# Mutating a nanobody against fructose-bisphosphatase

Our target was a eukaryotic fructose-bisphosphatase: MQEHPLQGEEQKKLDVLSNEVFVKALVSSGRTCVLVSEENEEAIFVDPALRGKYCVCFDPLDGSSNIDCGVSIGTIFGIYMIKDKDNVSLEDVLQPGTHMLAAGYCMYGSSCTLVLSTGNGVNGFTLDPSLGEFILTHPNIKIPKKGKIYSVNEGNARNWDGPTTKYVEKCKFPQDGSSPKSLRYIGSVLYEVFPMSFLMEQAGGQAFTGKQRALELAPTKLHDRSPVFLGSYHDVEEIKALYASESSSA

Our starting nanobody, numbered straight along its chain: QVQLVESGGGSVQAGGSLRLSCAASGSTFTFVIAAWFRQAPGKGREGVAVIIAYPLYTDAVKGRFTISQDNAKNTLYLQMNSLKPEDTAMYYCAAIARKQGSPSSSSSSSYIYWGQGTQVTVSS

Folding the sequences together gives this model.
């Protein structure tokens, strides 16, 4: 009876609860001074008595409703250090991704996996539920110079521009029999594009907006969004070439 | 069609304990994220506890309630100790779960599911 009309509203309740418990954990850690969450319109400034020196930008429950391989639910995060934790402002949060210290994501499914970089490559961990600890299971993850590595969000395919359309068509039916490669999505800069772009670059891939290196974006609002192409070095070079040709034609 | 069914509700005096269960019926599926919510009379539905990699709790129940799951039985539990009259509510389980899908691509669809609720009444 109550299956379809309320599902979106009920998903929001779970997102709210998950955000609440993540915020409380981050505040109580004593390591943070400001938080940015997809679920909060404004930045959360930590009580001075509990402040640490880090800013954490995160998406507590990122849903991949646009991925045909199934829905992947996860947490995406990026971490900055704030120079003066006692005088934190919105300007300290709105930084380019090139200033990020660490980024990661957790994927939730039949197991829980954490992919993390602190700027020295990318490592993968798997939660051992009997121990309650993450075990290093995939050290030093590298993206091949060409070929599909990660799932990406295609939810906005019908809003794609000309060069993106050409690249997607090339990936749907590869002539060499290989699997489809990297894909494009539109995401929130601070807690989706920057963390995923950081991880991609640390693993030897690239992240490109259609105009510039994704980590070089200069966000002006907490919830700014941007297109991003994530993929192997050569796949993203093909995308850059398509955008260069479209600029010449225009 | 997957349904979540809560059980274990009832009436208890303050200081007592109850254990709620939430079992999946229908097709086989795997819990991805699981939670308990409650709704007191005249109030909105609020979160109580969630499992996202680890059990996490709201302040109102931390230290008194324990969320857990038994993956072999596809069952979620809420152990409620030191109950207070303020805990009186309809309790709902909710889950994001992966429905057993096509074997051809290892892909599956995930949906949010809600139970119909079980009443917990705590008298002073």
């Amino acid at each position: 009876m109550q299956e379809h009309p309320l599902q979106g509203e009920e998903q929001k309740k779970l997102d709210v609860l998950s955000n609440e418990v993540f915020v409380k954990a981050l505040v109580s850690s004593g390591r943070t001074c400001v938080l940015v969450s997809e679920e909060n319109e404004e930045a959360i400034f930590v009580d001075p008595a509990l402040r640490g020196k880090y800013c954490v930008c995160f998406d507590p429950l990122d849903g991949s409703s646009n991925i045909d391989c199934g829905v992947s639910i996860g947490t995406i995060f990026g971490i900055y250090m704030i120079k003066d934790k006692d005088n934190v402002s919105l300007e300290d949060v709105l930084q380019p991704g090139t200033h990020m210290l660490a980024a990661g994501y957790c994927m939730y499914g039949s197991s829980c996996t954490l992919v993390l970089s602190t700027g020295n490559g990318v490592n993968g961990f798997t939660l051992d539920p009997s121990l309650g600890e993450f075990i290093l299971t995939h050290p030093n993850i590298k993206i091949p110079k060409k070929g599909k590595i990660y799932s990406v969000n295609e939810g906005n395919a019908r809003n794609w521009d000309g060069p993106t359309t050409k690249y997607v068509e090339k990936c749907k039916f590869p002539q060499d029999g290989s699997s489809p490669k990297s894909l494009r999505y539109i995401g929130s800069v601070l807690y989706e594009v920057f963390p995923m772009s950081f991880l991609m670059e640390q693993a030897g891939g690239q992240a490109f907006t259609g105009k510039q290196r994704a980590l070089e974006l200069a966000p002006t609002k907490l919830h700014d969004r941007s297109p991003v192409f994530l993929g192997s070095y050569h796949d993203v070079e093909e995308i850059k070439a398509l955008y260069a040709s479209e600029s010449s034609s225009a | 069609q997957v349904q979540l069914v809560e059980s274990g509700g009832g009436s208890v005096q303050a200081g007592g304990s109850l254990r709620l269960s939430c079992a999946a019926s229908g097709s086989t599926f795997t819990f991805v994220i699981a939670a308990w919510f409650r709704q007191a009379p005249g109030k909105g539905r609020e979160g109580v506890a969630v499992i996202i990699a680890y059990p996490l709790y709201t302040d109102a129940v931390k230290g008194r309630f324990t969320i857990s799951q038994d993956n072999a039985k596809n069952t979620l539990y809420l152990q409620m100790n030191s109950l207070k009259p303020e805990d009186t509510a309809m309790y709902y389980c909710a889950a994001i779960a992966r429905k057993q899908g096509s074997p051809s691509s290892s892909s599956s669809s995930s949906y949010i599911y809600w139970g119909q609720g079980t009443q917990v009444t705590v008298s002073s």

Every structure and binding effect you will meet here was computed rather than measured.

## 1. I33V

With I33V applied, predicted binding to the target was reduced. Ile33, in the binder's CDR1, had rested against a hydrophobic patch formed by the target's Leu14, Leu61 and Tyr108. Valine has the same branching with one carbon less, so it may have filled that space less well. The variant could not be placed reliably on the target, however, so we could not tell which contacts suffered. The starting sequence remained our template, the best design so far and the base for the next round.

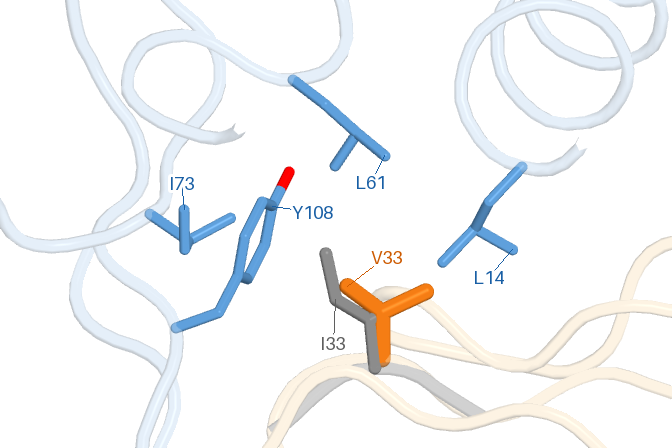
I33V beside the target's Leu14, Leu61, Ile73 and Tyr108, with the old side chain in gray, the new one in orange and target residues in blue. Dashes in these pictures mark polar contacts in a single prediction; the text goes by what most predictions agree on, which may be fewer bonds.

## 2. I52M

Predicted engagement of the target by the I52M variant intensified. In CDR2, Ile52 had nestled against the target's Ser18, Phe22 and Tyr108, and methionine kept those same partners. So what was different? Methionine is unbranched and flexible, and it plausibly settled more comfortably between the aromatic rings.

There were changes elsewhere, too. The binder's Val32 reached the target's Ile73, its Ala53 reached Phe134 and its Gln1 reached Met1, while its Val50 let go of Val21. We carried I52M forward as the new template.

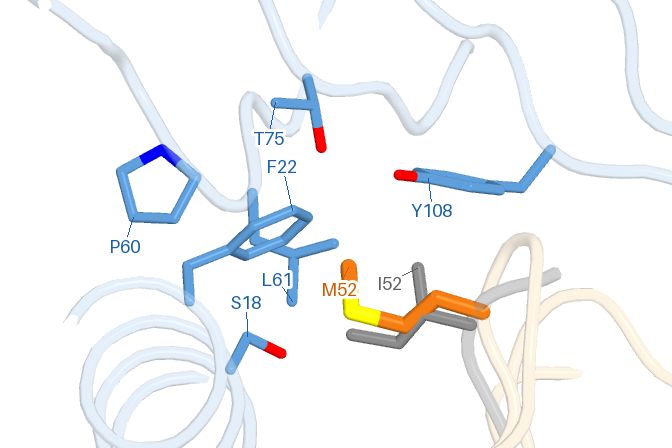
I52M among the target's Ser18, Phe22, Pro60, Leu61, Thr75 and Tyr108.

## 3. T58V

Here we examined T58V, and modelled binding was essentially unaffected by it. Thr58, in CDR2, had only grazed the target's helical residues Leu17, Glu20 and Val21. Valine, which swaps a hydroxyl for a methyl, sat more firmly against Glu20, and the binder's Gln1 lost touch with the target's Met1. A methyl group beside a charged residue probably had little to offer. The template kept its threonine.

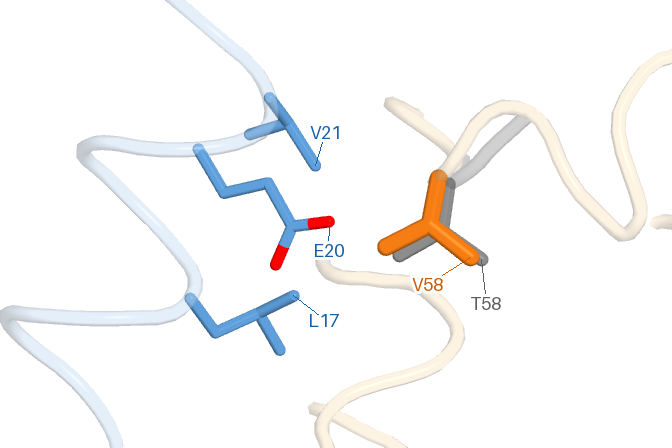
T58V next to the target's Leu17, Glu20 and Val21.

## 4. S110N

S110N had no appreciable effect on predicted binding. The binder's Ser110, in CDR3, had made no lasting contact with the target. Asparagine lay against the target's Ile67, formed a backbone-to-backbone hydrogen bond with it, and also hydrogen-bonded to the backbone of Val71.

Notice that new contacts did not add up to a better design. One possible reason is that polar groups must give up bonds to water before they can bond to each other. We left the template as it was.

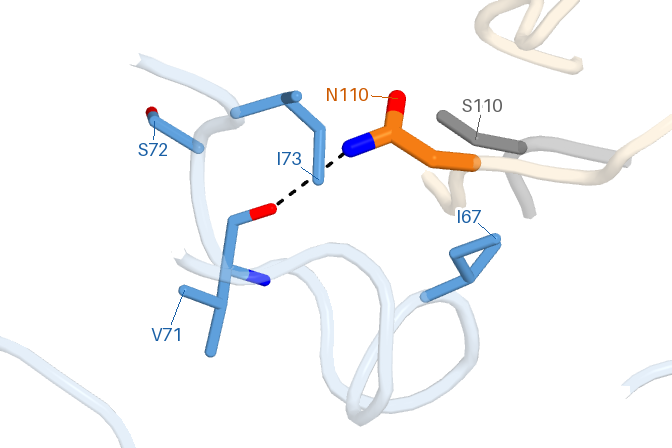
S110N alongside the target's Ile67, Val71, Ser72 and Ile73.

## 5. F31D/Y111N

Carrying F31D/Y111N, the binder was predicted to bind the target far less readily. Phe31 in CDR1 had just brushed the target's Gly109, and Tyr111 in CDR3 had leaned on the target's Gln7. With both rings replaced by small polar side chains, no dependable binding arrangement emerged. Those modest contacts hardly explained so large a drop, and perhaps one of the rings had supported the shape of its own loop. We could not divide the blame, and neither mutation was kept.

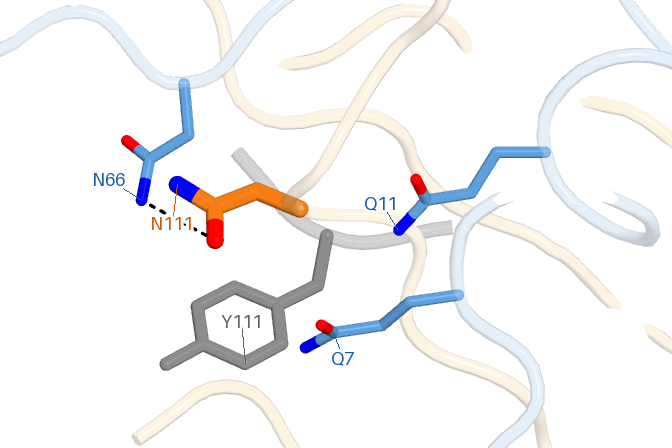
Y111N with the target's Gln7, Gln11 and Asn66.

## 6. M52W

With M52W applied, computed binding fell sharply. The template's Met52 had fitted against the target's Ser18, Phe22 and Tyr108, whereas the tryptophan variant found no convincing position on the target. Tryptophan is largely hydrophobic too, but its double ring is broad and rigid, and the likeliest reading was that the site had no room for it. Methionine stayed.

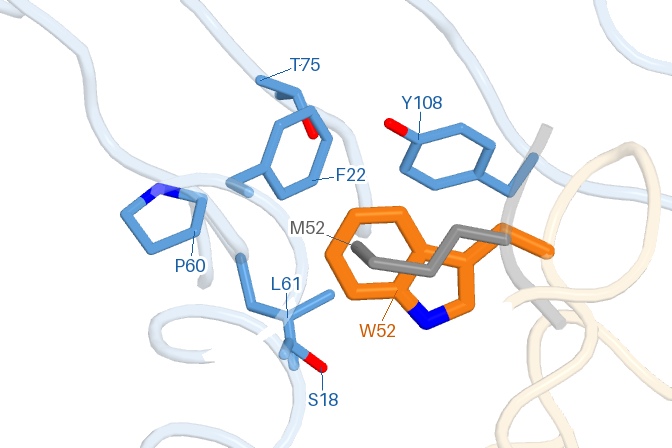
M52W at the site lined by the target's Ser18, Phe22, Pro60, Leu61, Thr75 and Tyr108.

## 7. Y57R

Modelled engagement of the target by the Y57R variant waned dramatically. Tyr57, in CDR2, had made only glancing contact with the target's Val21, and arginine did the same. Yet the binder shifted on the target, and its Gln1 parted from the target's Met1. The local contacts did not explain this result. The tyrosine may have helped hold CDR2 in shape, a job that a flexible, charged side chain could do poorly. We retained Tyr57.

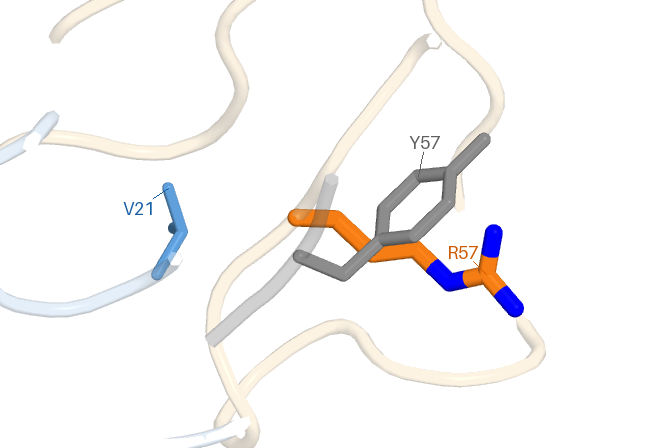
Y57R near the target's Val21.

## 8. S108A

Next we examined S108A, which left predicted binding about where it had been. The binder's Ser108, in the serine-rich stretch of CDR3, had no persistent partner on the target, and alanine merely skimmed the target's Gly70. The contact between the binder's Gln1 and the target's Met1 disappeared again, at no evident cost. This serine's hydroxyl seemed to matter little, and the template was unchanged.

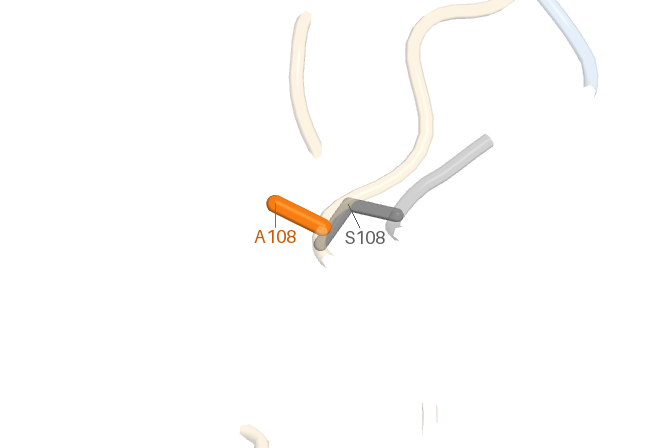
S108A, with no target residue close enough to be drawn.

## 9. L56V/S106R

L56V/S106R severely weakened predicted binding. Leu56 in CDR2 had covered the target's Val21, while Ser106 in CDR3 had only faintly met the target's Cys69. The double mutant could not be positioned with any certainty. The shorter valine might have fallen short of Val21, or the bulky, charged arginine might have disturbed CDR3. This round could not separate those possibilities, and we dropped both mutations.

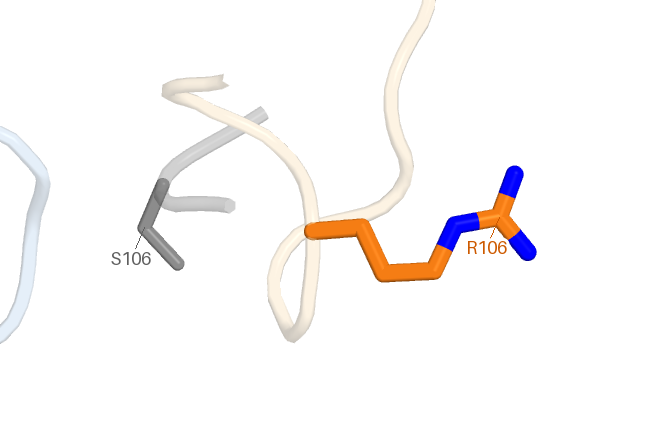
S106R, with the variant laid onto the earlier design's pose and no target residue near enough to show.

## 10. T30I/I112L

Given T30I/I112L, the binder was expected to bind the target more readily. In CDR1, Ile30 lay against the target's Ser110, just as threonine had, but with a wholly nonpolar side chain. In CDR3, Ile112 had contacted the target's Gln7, Glu10 and Leu14, whereas leucine sat against Glu10 and Gln11. Meanwhile, the binder's Val50 recovered its contact with the target's Val21, and its Gln1 left Met1.

Moving the branch point at binder position 112 may have seated CDR3 better along the helix, or the extra hydrocarbon at position 30 may have helped. Neither mutation was tried alone, so the credit belonged to the pair, and both entered the template.

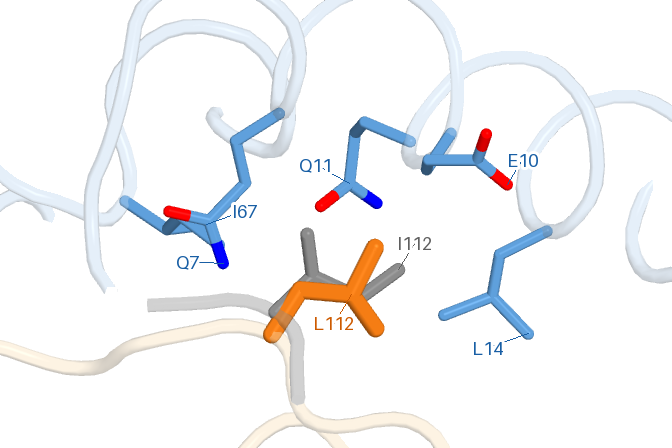
I112L among the target's Gln7, Glu10, Gln11, Leu14 and Ile67.

## 11. Y111K

With Y111K applied, predicted binding was enhanced. In this template, the binder's Tyr111 had rested on the target's Asp68, while lysine made only a light contact with the target's Ile67. So we had less direct contact and a better outcome, which the contacts alone could not explain.

The target's acidic Glu3 and Asp68 were nearby, and a positive charge may have suited that neighbourhood, although no salt bridge appeared. We also learned that this position did not need a ring, which still left open how much asparagine had hurt in round 5. Lys111 joined the template.

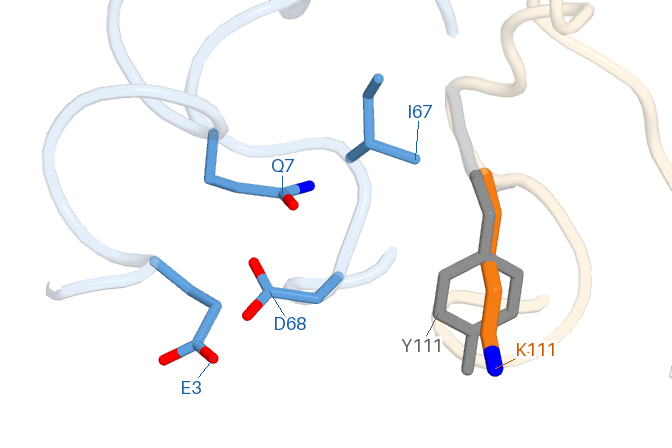
Y111K in the vicinity of the target's Glu3, Gln7, Ile67 and Asp68.

## 12. L56F

Computed engagement of the target by the L56F variant waned. Phenylalanine lay on the target's Val21, as leucine had, and the binder's Met52 even picked up a contact with the target's Leu61. Nothing there obviously accounted for the loss. Perhaps a flat ring matched the small, branched valine less well than leucine did. We stayed with Leu56.

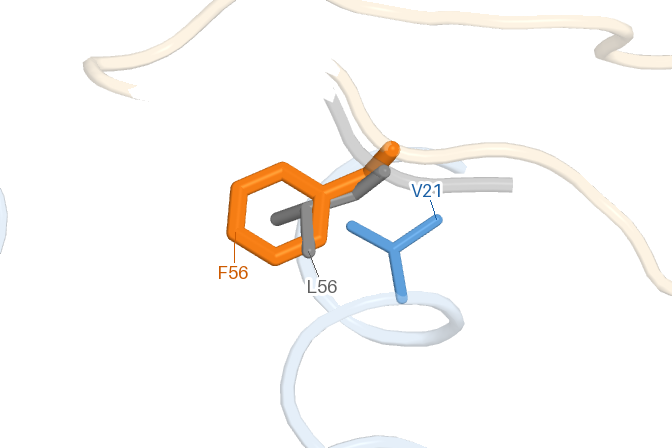
L56F against the target's Val21.

## 13. M52Y

Here we examined M52Y, and predicted binding was greatly diminished by it. Tyrosine preserved methionine's contacts with the target's Ser18, Phe22 and Tyr108, reached Leu61, and added a hydrogen bond to Ser18. But the binder's Ile33 lost its hold on the target's Leu14.

Put this beside the tryptophan result, and a reasonable inference is that a large, rigid ring crowded the site and unsettled the neighbouring packing. A hydrogen bond did not make up for that, and the template kept Met52.

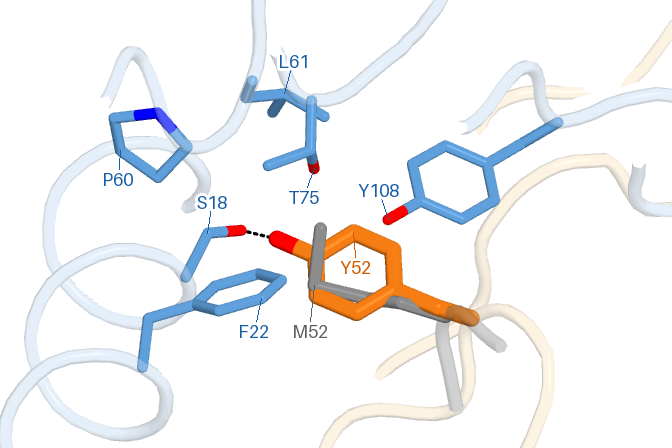
M52Y surrounded by the target's Ser18, Phe22, Pro60, Leu61, Thr75 and Tyr108.

## 14. I33V

I33V, made this time on the updated template, had no clear effect on predicted binding. Ile33 had spanned the target's Leu14, Leu61 and Tyr108, and valine held on to Leu14 and Tyr108 while giving up Leu61. Recall that this same mutation had been harmful in round 1. The mutations adopted since then may have steadied the interface enough to tolerate a smaller side chain. With nothing gained, we kept isoleucine.

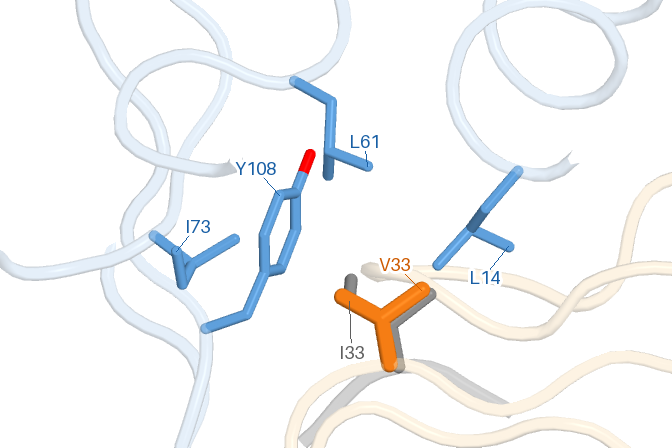
I33V on the updated template, with the target's Leu14, Leu61, Ile73 and Tyr108.

## What this target wants from a binder

Our best design was the template from round 11, carrying T30I/I52M/Y111K/I112L: QVQLVESGGGSVQAGGSLRLSCAASGSTFIFVIAAWFRQAPGKGREGVAVIMAYPLYTDAVKGRFTISQDNAKNTLYLQMNSLKPEDTAMYYCAAIARKQGSPSSSSSSSKLYWGQGTQVTVSS

Its interface was modelled with confidence, and its predicted binding was far better than that of the starting nanobody.

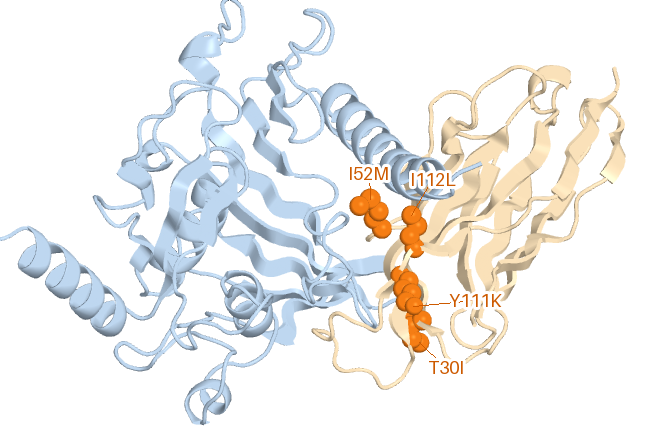
The whole final complex, with the target in pale blue, the binder in pale orange and the side chains that differ from the start as orange spheres.

So what did the predictions favor? At the centre, they favored well-fitted hydrophobic side chains over the target's helical Leu14, Leu17 and Val21 and the adjoining Phe22, Leu61 and Tyr108. The binder supplied Val32, Ile33, Phe37, Val50, Met52, Leu56 and Ile96. Flexible methionine did best at position 52, leucine beat phenylalanine at 56, and isoleucine was the safer choice at 33.

Around that centre, the binder's Arg45 and Asp59 formed salt bridges with the target's Glu10 and Lys24, respectively. The binder's Trp114 lay against Glu10 and Lys13, and its Tyr54 met Leu127 and Phe134 while hydrogen-bonding to the backbone of Gly132. These binder residues were never varied, so their value was inferred from the structures alone. The predictions also favored lysine at binder position 111, near acidic target residues, and Ile30 together with Leu112.

They argued against large rings at binder position 52, arginine in place of Tyr57, and the pairs F31D/Y111N and L56V/S106R. The mutations tried at binder positions 58, 108 and 110 made little difference. Above all, the predictions appeared to reward a good fit in the hydrophobic centre, and extra contacts alone were no guarantee of a better design.